Side-chain changes in a nanobody against a Paenibacillus amino acid decarboxylase

The target is an amino acid decarboxylase from Paenibacillus, possibly a single domain of it: MLDVNYKGDVAILDLRESVLRGEHPKQELMQFVSEAKQGTVIEIHLPHRAEPLVAALESLGISSIINQLEDNHFRLMCVKM

The starting nanobody, numbered sequentially along its chain, is: QVQLVESGGGLVQAGGSLRLSCAASGSVSSILVVGWYRQAPGKERELVAAILLSGGATYYADSVKGRFTISRDNAKNTVYLQMNSLKPEDTAVYYCAAQDYDGDLDYWGQGTQVTVSS

All structures and effects on binding described here are computer predictions, not laboratory measurements.

The first variant carries G103→W in CDR3. The starting nanobody has no reliable placement on the target, so no contacts can be assigned to the glycine. The variant outperforms it in silico and becomes the parent sequence. W103 lies against target residues V19, P25, K26, L46 and H48, forms a hydrogen bond with H48, and makes another through its backbone to H24. The broad indole ring, largely nonpolar but able to donate a hydrogen bond, probably gives the loop an anchor on this mixed surface.

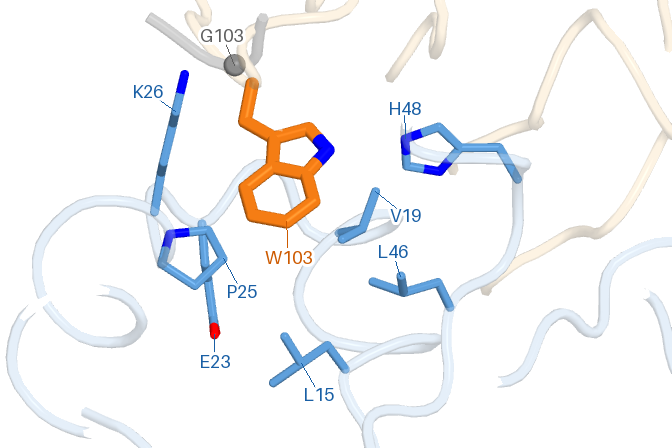
G103→W near target residues V19, P25, K26, L46 and H48, with the old side chain in gray, the new one in orange and the target's residues in blue. The close-ups each come from a single predicted structure, whose polar contacts are dashed; the text counts only contacts that most of the models share.

In CDR2, L52→S replaces a leucine that rests against the target's P47 and N72. The variant is expected to be a stronger binder and is carried forward. S52 still touches P47 and now forms a hydrogen bond to its backbone. Nearby, the binder's S54 gains packing and a hydrogen bond with the target's R49, and its A57 meets P47, while CDR3 gives up the contact of Y101 with target H48 and the bond from W103 to target H24. The small hydroxyl side chain seems to let CDR2 settle against the exposed backbone of the target loop.

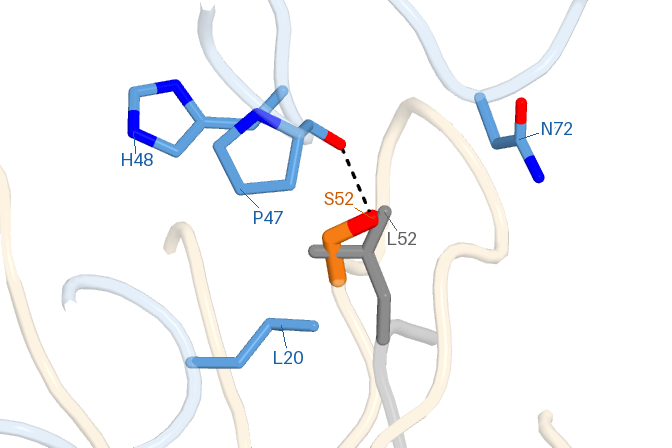
L52→S with target residues L20, P47, H48 and N72.

S52→H puts an imidazole ring in place of the serine bonded to the backbone of target P47. This variant underperforms the parent sequence by a wide margin in silico, and the model can no longer place it with confidence. Histidine can form hydrogen bonds, but its rigid ring probably cannot do so at serine's short reach.

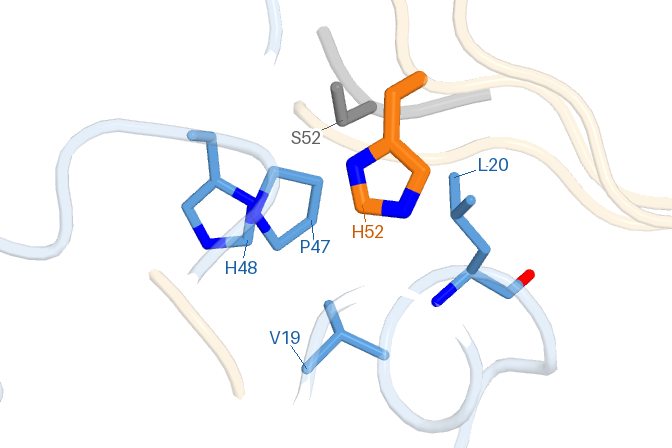
S52→H with target residues V19, L20, P47 and H48.

Two positions along CDR2, S54→A removes the hydroxyl from a residue that touches the target's R49 and forms a hydrogen bond to its backbone. The result is expected to be a much weaker binder, with no dependable pose. Because alanine differs from serine by only one oxygen, the hydrogen bond is the likely loss that matters.

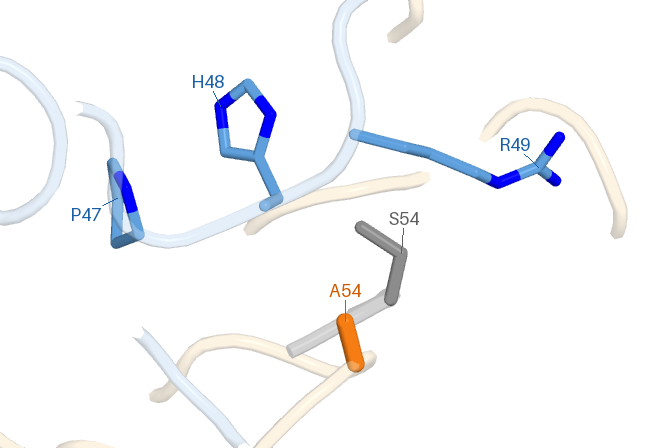
S54→A with target residues P47, H48 and R49.

The mutation V33→P alters a CDR1 valine that sits against L20, in a helix of the target. In silico the variant falls far behind the parent sequence, and its position on the target becomes uncertain. Proline is also nonpolar, but it restricts the backbone and lacks an amide hydrogen, so it may distort the end of CDR1 as well as disturb the contact with L20.

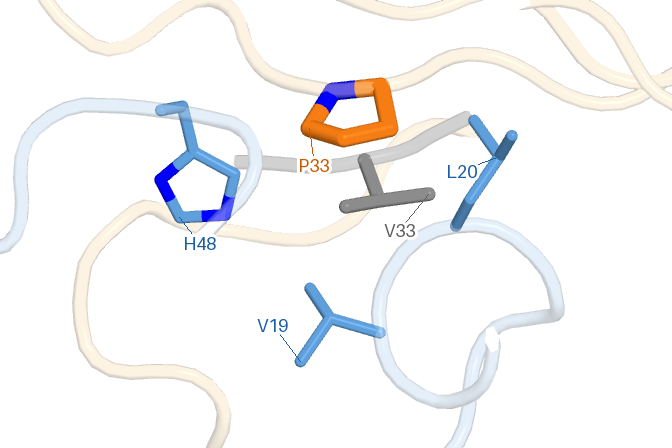
V33→P with target residues V19, L20 and H48.

D102→S shortens and neutralizes a CDR3 residue whose backbone is hydrogen bonded to the backbone of target K26. A much weaker binder is expected, and no convincing complex emerges. Serine could in principle make the same backbone bond, which suggests that the aspartate side chain contributes too, perhaps through attraction to the lysine or by shaping the loop.

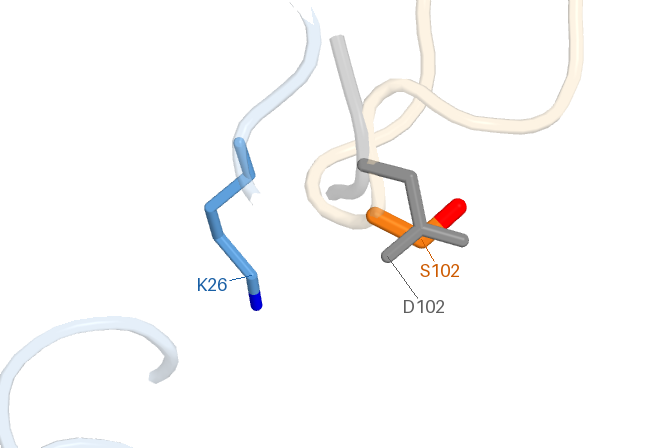
D102→S beside target K26, with the variant laid onto the parent's pose.

D102→Y exchanges the same aspartate, with its main-chain link to target K26, for a large aromatic residue. The variant underperforms badly in silico. Y102 only grazes K26 and the link is gone, while the binder's W103 regains its bond to target H24 but loses touch with L15. Since neither a small nor a large neutral residue substitutes for aspartate, its negative charge may be what suits this spot.

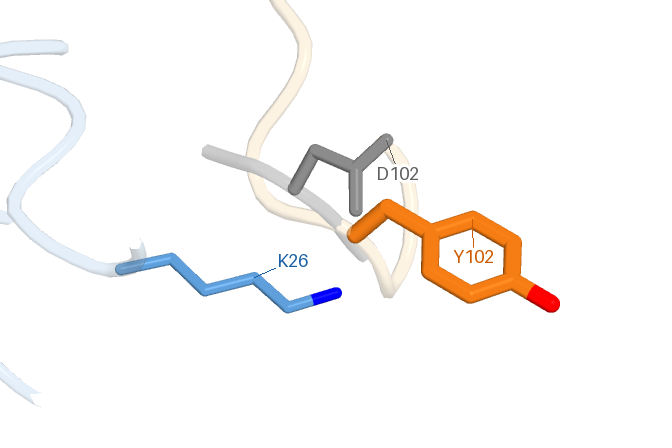
D102→Y beside target K26.

Back in CDR2, G55→D adds an acidic side chain where glycine only brushes the target's P47, D71, N72 and F74. This variant is expected to be a far weaker binder than the parent sequence and has no well-defined pose. Repulsion from target D71 is possible, but any side chain might crowd this site or interfere with a turn that depends on glycine.

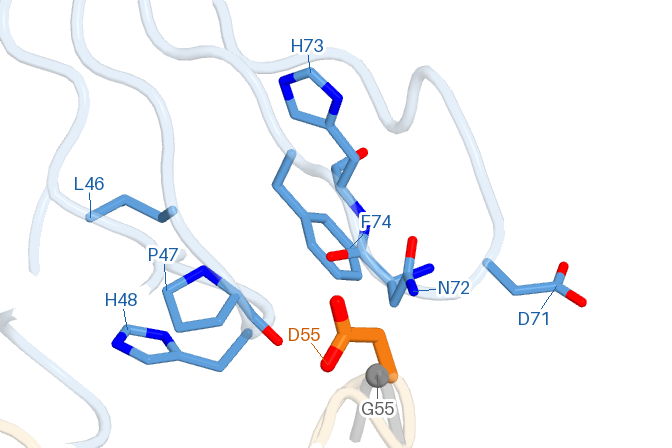
G55→D near target residues P47, D71, N72 and F74, with the variant laid onto the parent's pose.

Y101→R replaces a CDR3 tyrosine that leans on P52, in a target helix. The variant strongly underperforms in silico, and the model finds no trustworthy placement for it. A long, positively charged side chain is probably ill suited to a position near the target's K26 and R49, both of which are also positive.

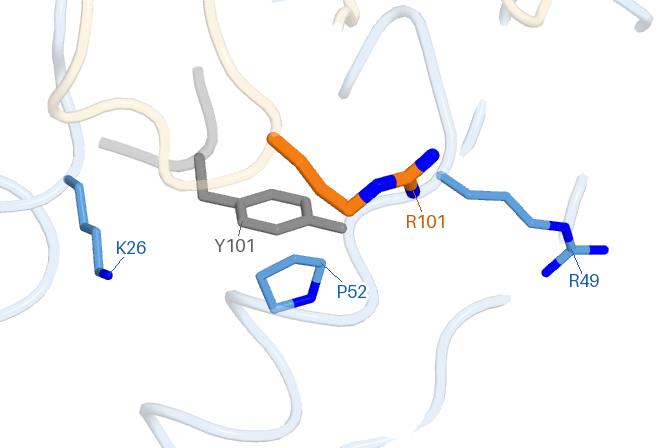
Y101→R with target residues K26, R49 and P52.

G55→H tries a ring at the CDR2 glycine that lies lightly against target P47, D71, N72 and F74. The expected result is a much weaker binder, without a reliable pose. Histidine is mostly uncharged at neutral pH, so charge repulsion alone is unlikely to account for the sensitivity of this position.

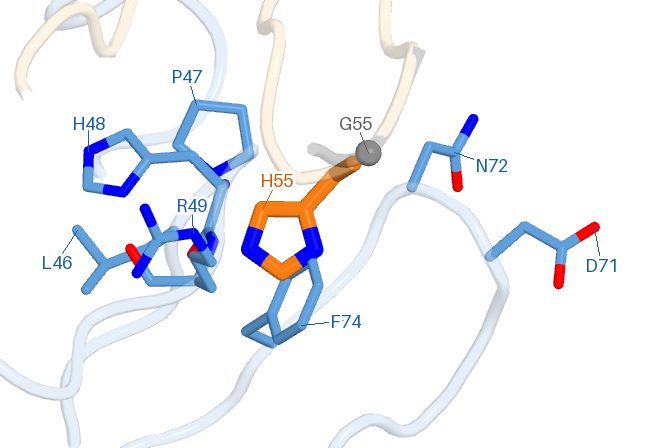
G55→H near target residues P47, D71, N72 and F74, with the variant laid onto the parent's pose.

W103→G restores the original glycine while keeping S52. In the parent sequence, the tryptophan contacts target residues L15, V19, H24, P25, K26, L29, L46 and H48, with a hydrogen bond to H48. The variant underperforms in silico. G103 is left with only a faint contact to target G22, which supports the view that the indole's packing contributes with either leucine or serine at position 52.

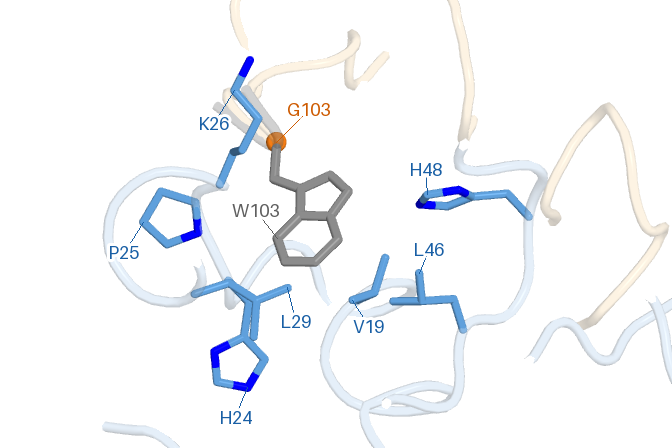
W103→G with target residues V19, H24, P25, K26, L29, L46 and H48.

With G55→L, a nonpolar side chain takes the place of the glycine that skims the target's P47, D71, N72 and F74. The variant is expected to be a far weaker binder, and its docking is uncertain. Although proline and phenylalanine might seem good partners for leucine, lack of room or a need for glycine's backbone flexibility apparently outweighs any gain in packing.

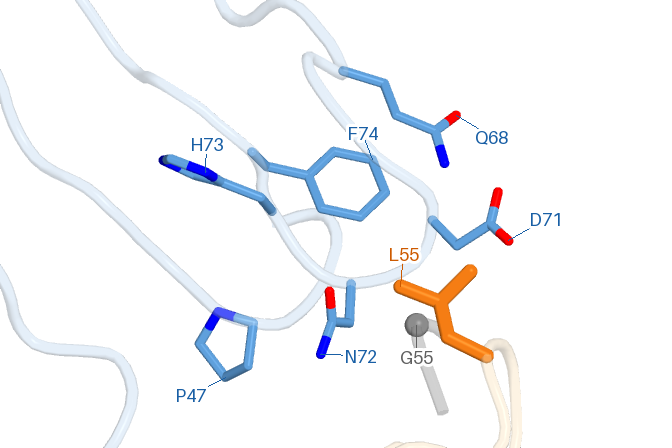
G55→L near target residues P47, D71, N72 and F74.

Y101→S trades the CDR3 tyrosine on target P52 for a small polar residue. In silico this variant outperforms the parent sequence by a wide margin, and it becomes the new parent. S101 still touches P52, so the contacts at this position do not explain the gain. Taken with the arginine result, it suggests that a compact residue lets CDR3 seat itself more easily between the target's K26 and R49.

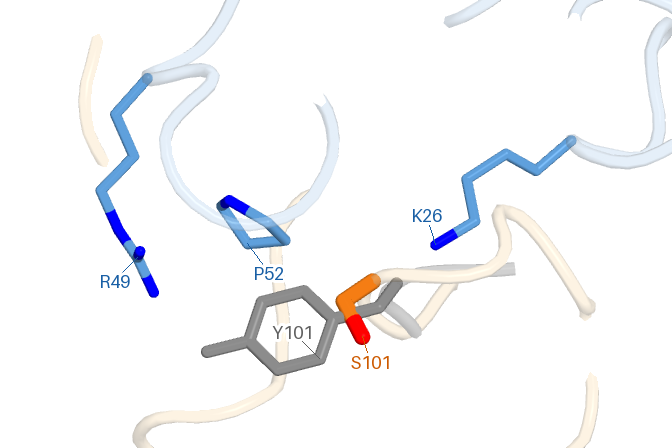
Y101→S with target residues K26, R49 and P52.

D104→G strips the side chain from a CDR3 aspartate that makes only marginal contact with target P25. Compared with the parent sequence, now bearing S101, the variant is expected to be a much weaker binder. G104 makes an equally slight contact with target H24, too small a change to account for the result. Glycine may loosen the loop immediately beside W103, or the lost charge may matter.

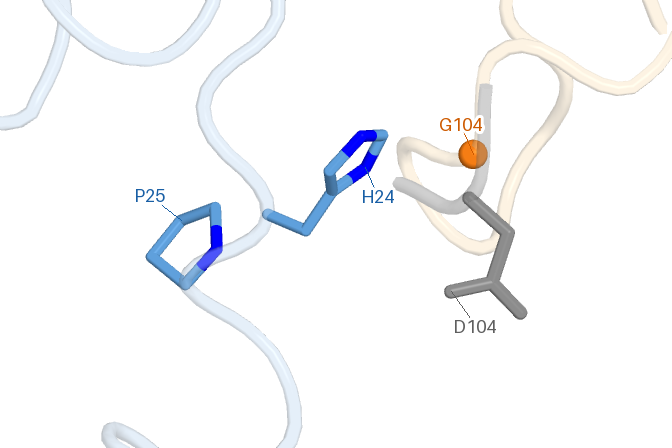
D104→G with target residues H24 and P25.

S52→D introduces a carboxylate at the CDR2 serine, which in the present parent touches target P47 and H48 and forms a hydrogen bond to the P47 backbone. The variant underperforms severely in silico. D52 keeps both packing contacts but bonds to H48 instead. The binder's S54 loses both its packing and its hydrogen bond with target R49, and A57 shifts from target P47 to N72. Aspartate cannot ordinarily donate a hydrogen bond to a backbone carbonyl as serine can, and its new bond seems to come at the cost of displacing CDR2.

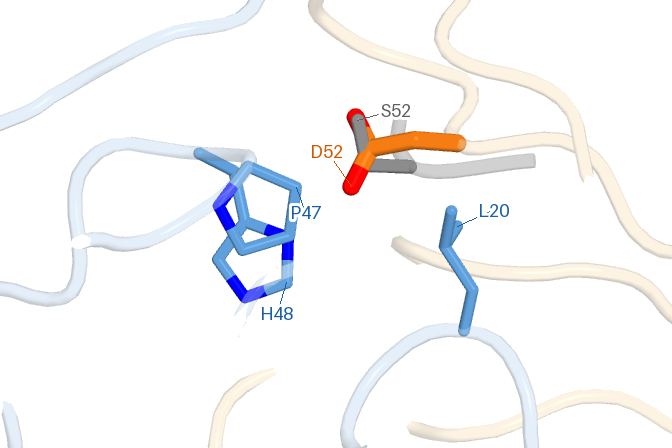
S52→D with target residues L20, P47 and H48.

G55→R places a long basic side chain at the glycine bordering target P47, D71, N72 and F74. A far weaker binder is expected, and no credible pose results, despite the chance of pairing with target D71. Acidic, aromatic, aliphatic and basic replacements all fare poorly here, which points to a requirement of space or backbone geometry.

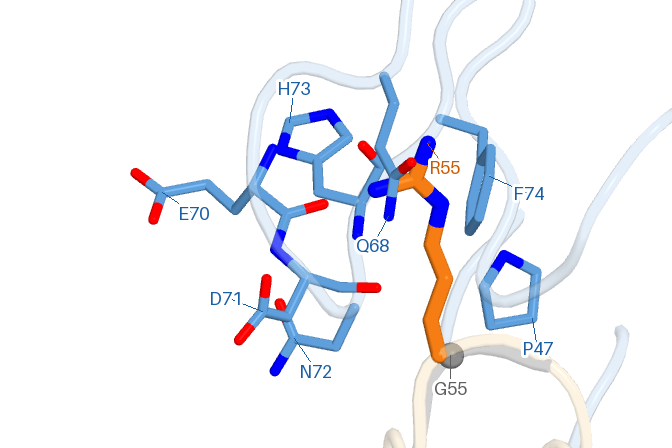
G55→R near target residues P47, E70, D71, N72 and F74, with the variant laid onto the parent's pose.

The best design overall carries L52→S/Y101→S/G103→W. It far outperforms the starting nanobody in silico, and its interface is predicted with confidence.

Its sequence is: QVQLVESGGGLVQAGGSLRLSCAASGSVSSILVVGWYRQAPGKERELVAAISLSGGATYYADSVKGRFTISRDNAKNTVYLQMNSLKPEDTAVYYCAAQDSDWDLDYWGQGTQVTVSS

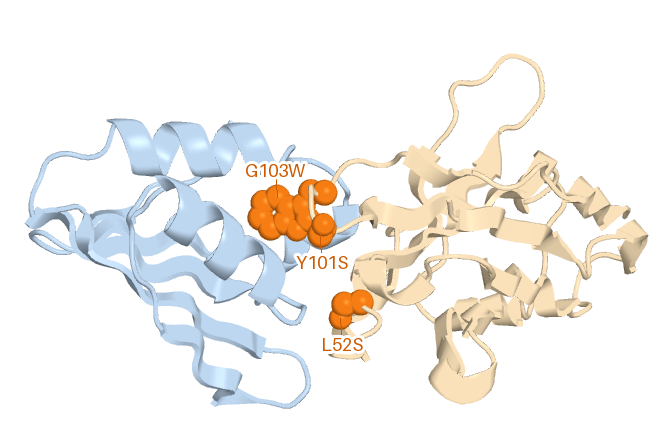
The whole final complex, with the target in pale blue, the binder in pale orange and the side chains that differ from the start as orange spheres.

For this target, the predictions favor a large aromatic anchor at binder position 103, where tryptophan covers the target surface formed by L15, V19, H24, P25, K26, L29, L46 and H48. Around it they favor a small residue at 101, against target P52, and aspartates at 102 and 104. In the final model, D102 forms both a backbone hydrogen bond and a salt bridge with target K26. In CDR2 they favor serines at 52 and 54, whose hydroxyls reach the backbone of target P47 and R49, followed by glycine at 55.

The binder's V33 meets target L20, as do A50 and Y59. Y59 and L47 also engage target R21, Q99 bonds to the backbone of target V19, and S29 and L32 meet target R49. Of these binder positions only 33 is varied, so the preferences of the others remain open.

The predictions argue against a side chain at 55, bulk or charge at 52, loss of the hydroxyl at 54, a large or basic residue at 101, loss of either CDR3 aspartate at 102 or 104, and proline at 33. Positions 55 and 104 show that a residue can matter greatly in the model while making almost no contact with the target.